Client: The target is the DNA-binding transcriptional repressor ArsR, from Alphaproteobacteria.

Target sequence: MDMKDALSAFGALSQKTRLEVFRLLIRAGDAGMTAGEIGEALDVRQNTMSANLAVLLQSGLVRNEREGRSIRYFADLDGISELLTFLMADCCGGHPELCAQVIETIACGETC

Starting minibinder: MSIFEILIRALDRFLDVLDRRLDRNGSDDDDDDDVLRALLKTMGPGSVKETLKNIKRAFEEAAD

The predicted pose of the binder on its target:
Amino acid sequence: MDMKDALSAFGALSQKTRLEVFRLLIRAGDAGMTAGEIGEALDVRQNTMSANLAVLLQSGLVRNEREGRSIRYFADLDGISELLTFLMADCCGGHPELCAQVIETIACGETC
Amino acid sequence: MSIFEILIRALDRFLDVLDRRLDRNGSDDDDDDDVLRALLKTMGPGSVKETLKNIKRAFEEAAD
Repeated sequence: MDMKDALSAFGALSQKTRLEVFRLLIRAGDAGMTAGEIGEALDVRQNTMSANLAVLLQSGLVRNEREGRSIRYFADLDGISELLTFLMADCCGGHPELCAQVIETIACGETC
Repeated sequence: MSIFEILIRALDRFLDVLDRRLDRNGSDDDDDDDVLRALLKTMGPGSVKETLKNIKRAFEEAAD
């Protein structure tokens, strides 16, 4: 992940509809949601929803899987973790102790 | 601890780092190529903080 990717992720979430999509997918967890389900929940037209999902996919914050004739979308927690790790690794150049704590927290996962 | 709780903790720590950077940068320190400075320059500190807080809030709602 580089600076362009980080800017893309923040840009993707700085728009109201895309933020609401992200929140729904985080809440949906492993079940995910189809574009139709997301659009219905947010009262957003499908062509607008498709454009918003494309931006989120390109940002690495959302992933999808084909489910028969439909596509199901999920929050990509690996992408989010990569973003946070990248930000902390770079911005903690003056405060290495803060980076170590955050990186350990992310890397620890549920196994700790 | 769930993945959401881990990410919430990481975001809290990052928001603390951001606040400390903004307080120090109030002394007009203008250097370095780090990602956080580039984000603050491009989006503004308010927008960056709001986005991070919204992400954190999303994880908090999912953890409930």

All structures and binding effects here are predictions, so experiments might show something different.

The first step changes the binder by D34K, I55F and A58D. D34 lies against the like-charged target D90, I55 touches target L13 and F22, and A58 meets target R23. What happens?

Consultant: Predicted affinity falls sharply, and no reliable bound arrangement emerges. Phenylalanine may crowd position 55, but the three changes cannot be separated.

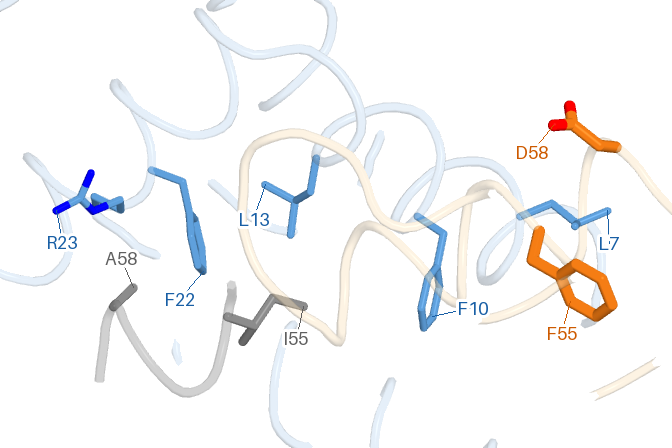
I55F and A58D overlaid on the earlier pose near target L13, F22 and R23, with old side chains gray, new ones orange and target residues blue. These views use one predicted model apiece and draw its polar contacts as dashes; the text goes by what most predictions agree on, which may be fewer bonds.

Client: What about L52Y with E61W? L52 rests on target F10, while E61 forms a salt bridge with target R23 and a backbone hydrogen bond with target R27.

Consultant: The pair is predicted to be strongly deleterious, leaving the binder's placement uncertain. Losing the salt bridge or adding aromatic bulk could be responsible.

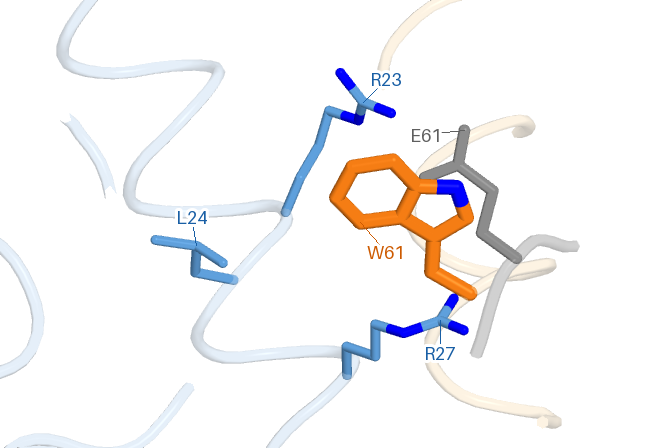
E61W overlaid on the earlier pose beside target R23 and R27.

Client: And F14N alone? F14 contacts target L87, M88 and C91.

Consultant: That brings a large predicted loss, with no dependable docking. A small polar amide probably cannot cover this hydrophobic patch.

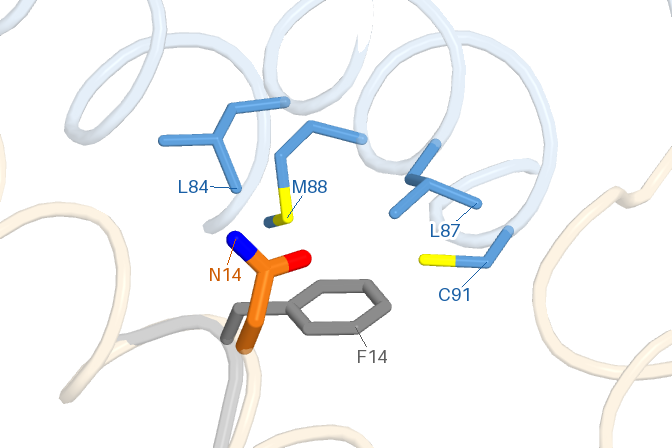
F14N superimposed on the earlier pose near target L87, M88 and C91.

Client: Next come R13F and R21E. R13 grazes target V102, and R21 has no consistent partner.

Consultant: They are predicted to be neutral, so the starting design remains the running best. F13 lies against target L98, C99 and V102, and E21 brushes target G93, but the added contact brings no evident benefit.

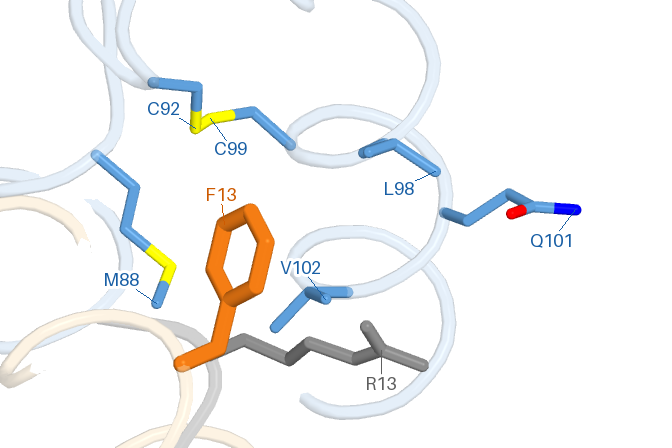
R13F with target L98, C99 and V102.

Client: How do L11G, F14M and F59Q fare? L11 touches target L84, F14 covers target L87, M88 and C91, and F59 meets target I26 and I80.

Consultant: Computed binding goes down steeply, and the complex cannot be placed with confidence. Glycine may weaken the first helix and glutamine may suit a nonpolar surface poorly, though neither effect is isolated.

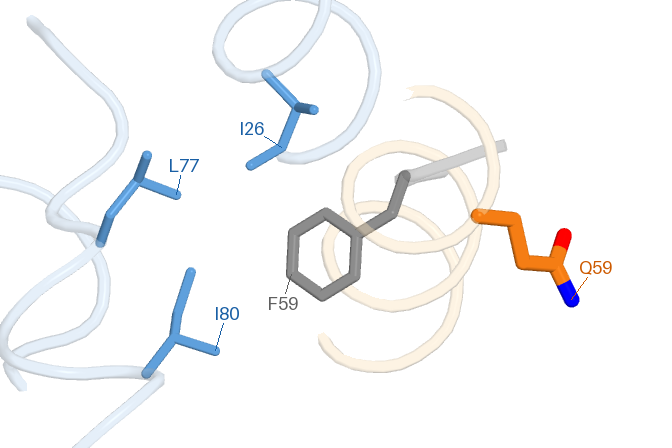
F59Q overlaid on the earlier pose near target I26, L77 and I80.

Client: What of L7I and V35N? Binder L7 touches target I80 and L84. V35, in the second helix, contacts target F86 and L87 and makes a backbone hydrogen bond with target D90.

Consultant: Predicted affinity increases, and both changes enter the running best. I7 keeps target I80 and N35 keeps target F86. Elsewhere, binder L39, V48 and F59 pick up target M3, F10 and L77, respectively. Since the changed residues themselves touch less, the gain may come from the helices settling differently.

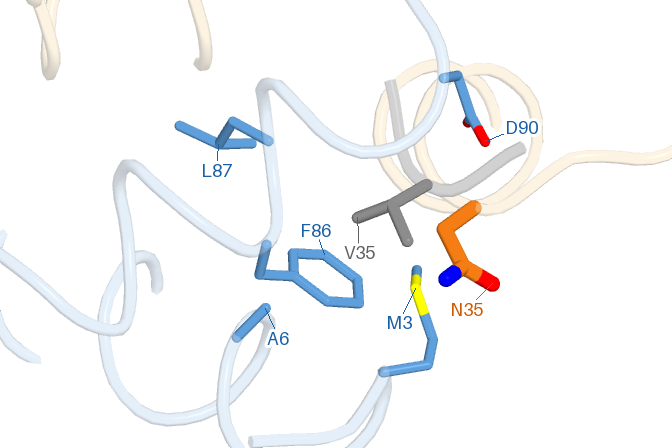
V35N with target F86, L87 and D90.

Client: Then T51M, in the third helix, where threonine sits against target F10?

Consultant: Predicted affinity decreases greatly, and no trustworthy pose remains. The longer methionine probably lacks room there.

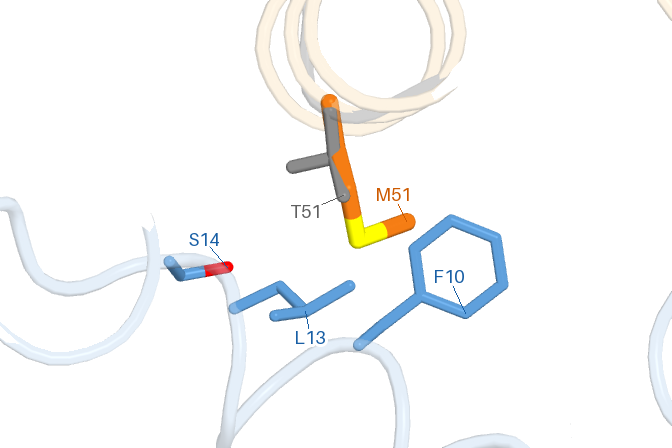
T51M superimposed on the earlier pose beside target F10, L13 and S14.

Client: Take F14I, A38F and F59N. F14 touches target L87 and M88, A38 touches target M3, and F59 sits among target F22, I26, L77 and I80.

Consultant: The predicted loss is large, and the bound geometry is unresolved. Removing the well-surrounded F59 ring is a plausible cause, but either companion change could contribute.

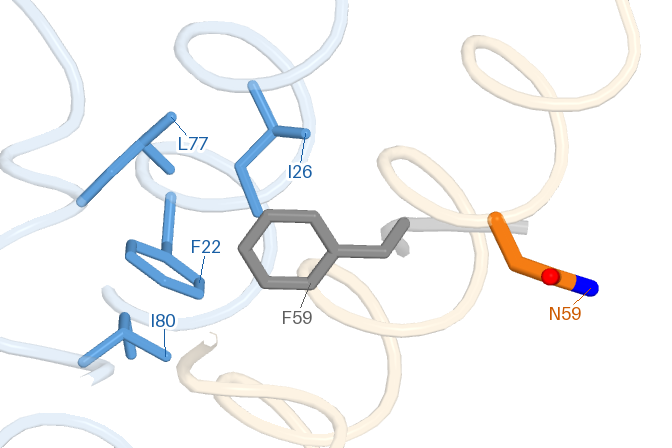
F59N overlaid on the earlier pose among target F22, I26, L77 and I80.

Client: What about F4L with I55A? F4 contacts target I26 and L77, and I55 contacts target L13 and F22.

Consultant: Computed binding goes far down, without a convincing placement. Both side chains shrink, which may leave gaps against the target.

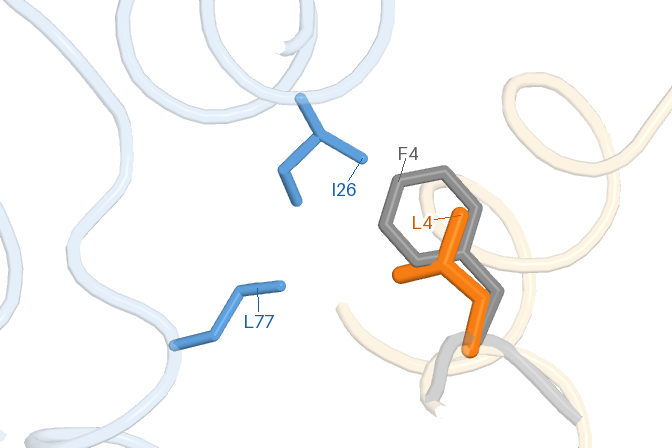
F4L superimposed on the earlier pose near target I26 and L77.

Client: And I6A with S47L? I6 lies against target T105 and G109, while S47 just reaches target S14.

Consultant: This step is predicted to be beneficial, and both changes are kept. A6 retains target T105, and L47 still only skims target S14. The contacts don't explain the gain, though both new residues generally favor helices more than the old ones.

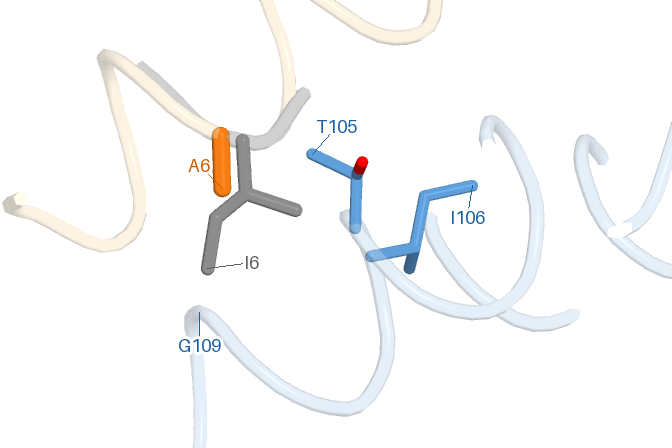
I6A with target T105, I106 and G109.

Client: Next are N35P, L47E and N54E. N35 touches target F86, L47 grazes target S14, and N54 rests on target L19.

Consultant: Predicted affinity falls, so the running best stands. P35 keeps target F86, E47 hydrogen-bonds to target S14, and E54 adds a salt bridge with target R23. However, binder F4, D34 and L39 lose target I26, D90 and M3, respectively. The new polar bonds may not repay that lost packing.

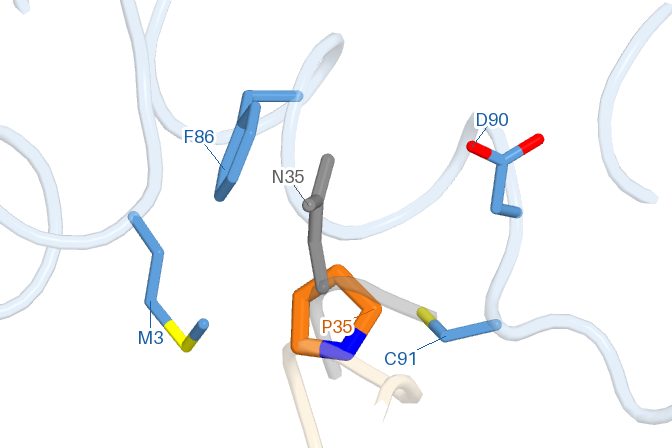
N35P with target M3, F86 and D90.

Client: How about F4Y and L52Y? F4 touches target I26 and L77, and L52 touches target F10.

Consultant: Together they are predicted to be deleterious. Those contacts persist, Y4 hydrogen-bonds to the backbone of target I26, and Y52 reaches target L87, so the contacts don't account for the loss. Burying hydroxyl groups may cost more than it returns.

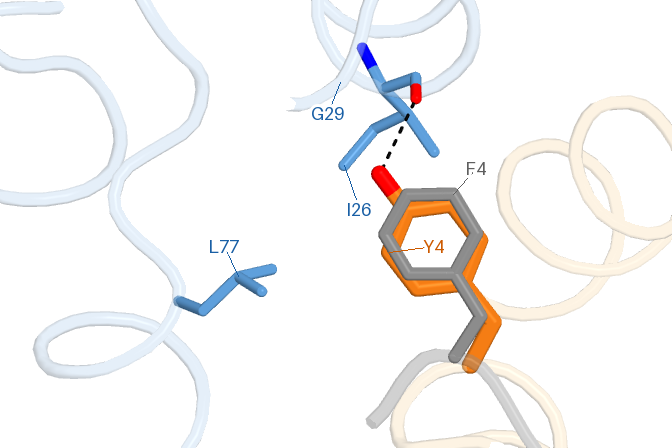
F4Y with target I26, G29 and L77.

Client: What does F14L do alone? The ring currently lies on target L87 and M88.

Consultant: Computed binding goes up, and L14 joins the running best. It keeps both partners, while binder A10, D34 and L39 gain target L84, C91 and L87, respectively. Binder I3 loses target L77, and binder V48 loses target F10. Leucine probably fits more easily while preserving the hydrophobic character that asparagine lacks. Methionine and isoleucine appear here only alongside other changes, so their own effects are unknown.

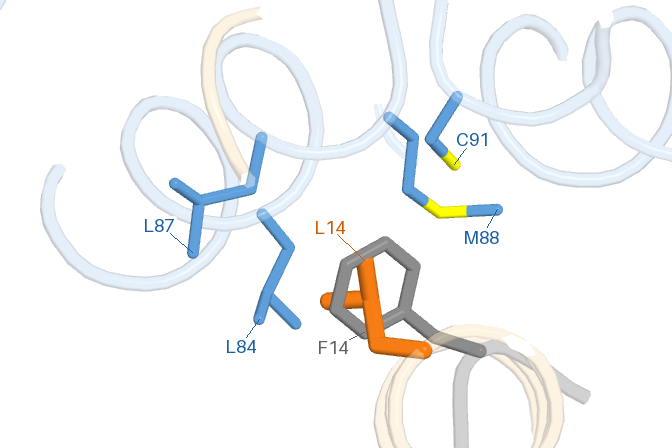
F14L with target L84, L87, M88 and C91.

Client: Consider A10I, M43F and A58I. A10 touches target L84, M43 touches target L7 and F10, and A58 touches target R23.

Consultant: Predicted affinity rises, and all three carry forward. Each keeps its partners, while I10 adds target M88, V102 and I106, F43 adds target G11, and I58 adds target L19 and I26. Other contacts shift, with binder I7 losing target I80, for example. Fuller hydrophobic packing is the likely reason, though no single change can take the credit.

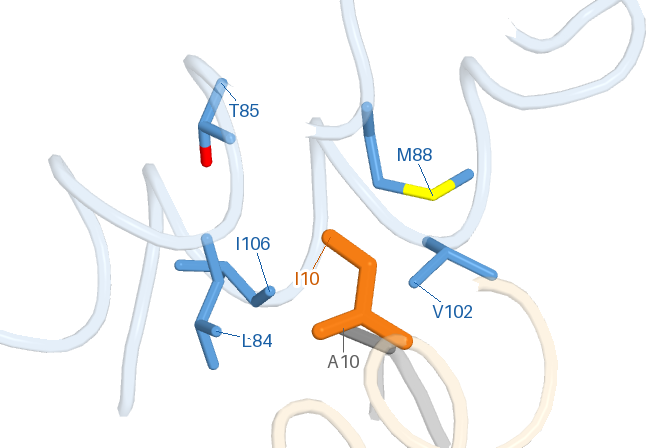
A10I with target L84, M88, V102 and I106.

Client: And I3R? I3 sits against target L77 and I106.

Consultant: Predicted affinity is essentially unchanged, so I3 stays. R3 keeps target L77, forms a salt bridge with target D78 and hydrogen-bonds to target S81. These bonds may merely offset the lost contact with target I106 and the cost of shedding water.

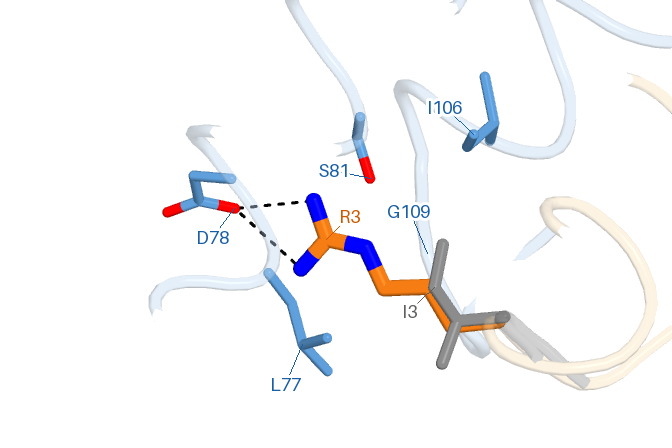
I3R with target L77, D78, S81 and I106.

Client: What if I3R comes with N25G? I3 again starts on target L77 and I106, and N25, in a binder loop, has no lasting target contact.

Consultant: Computed binding holds about level, and neither change is kept. R3 makes the same polar bonds, and G25 finds no steady partner, suggesting that this loop change matters little.

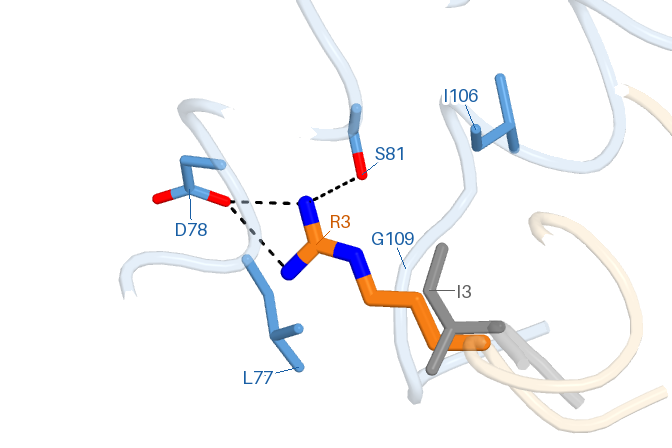
I3R, in the variant carrying N25G, with target L77, D78 and S81.

Client: Which design is best overall?

Consultant: The one carrying I6A, L7I, A10I, F14L, V35N, M43F, S47L and A58I. It shows a large predicted gain over the start, with a confidently modelled interface.

Final sequence: MSIFEAIIRILDRLLDVLDRRLDRNGSDDDDDDDNLRALLKTFGPGLVKETLKNIKRIFEEAAD

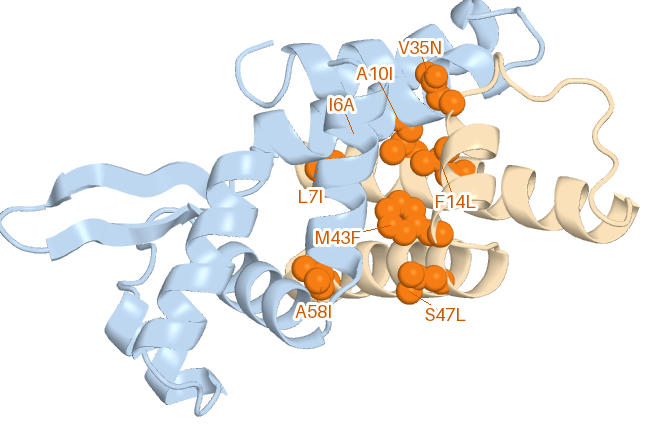
The final complex, with the target pale blue, the binder pale orange and side chains that differ from the start as orange spheres.

Client: So what does this target want from a binder?

Consultant: The predictions favor a broad hydrophobic face spread over three helices. On the first, binder I10, L11 and L14 offer aliphatic side chains to the surface formed by target L84, L87, M88, V102 and I106, with leucine at 14 the only gain traced to a single change. The rings of binder F4 and F59 cover target I26 and L77, with binder I58 alongside. Binder L39, F43, V48 and L52 surround target F10, where position 51 appears to need something compact like threonine. Polar contacts complete the interface: binder E61 pairs with target R23, and binder N35 hydrogen-bonds to the backbone of target F86.

The predictions disfavor asparagine at binder position 14 and methionine at 51. Less certainly, because those changes come in groups, they disfavor polar residues at 59, shrinking 4, 11 or 55, and tyrosines at 4 and 52. Steps that add salt bridges bring no predicted gain, so well-fitted nonpolar side chains look like the better investment.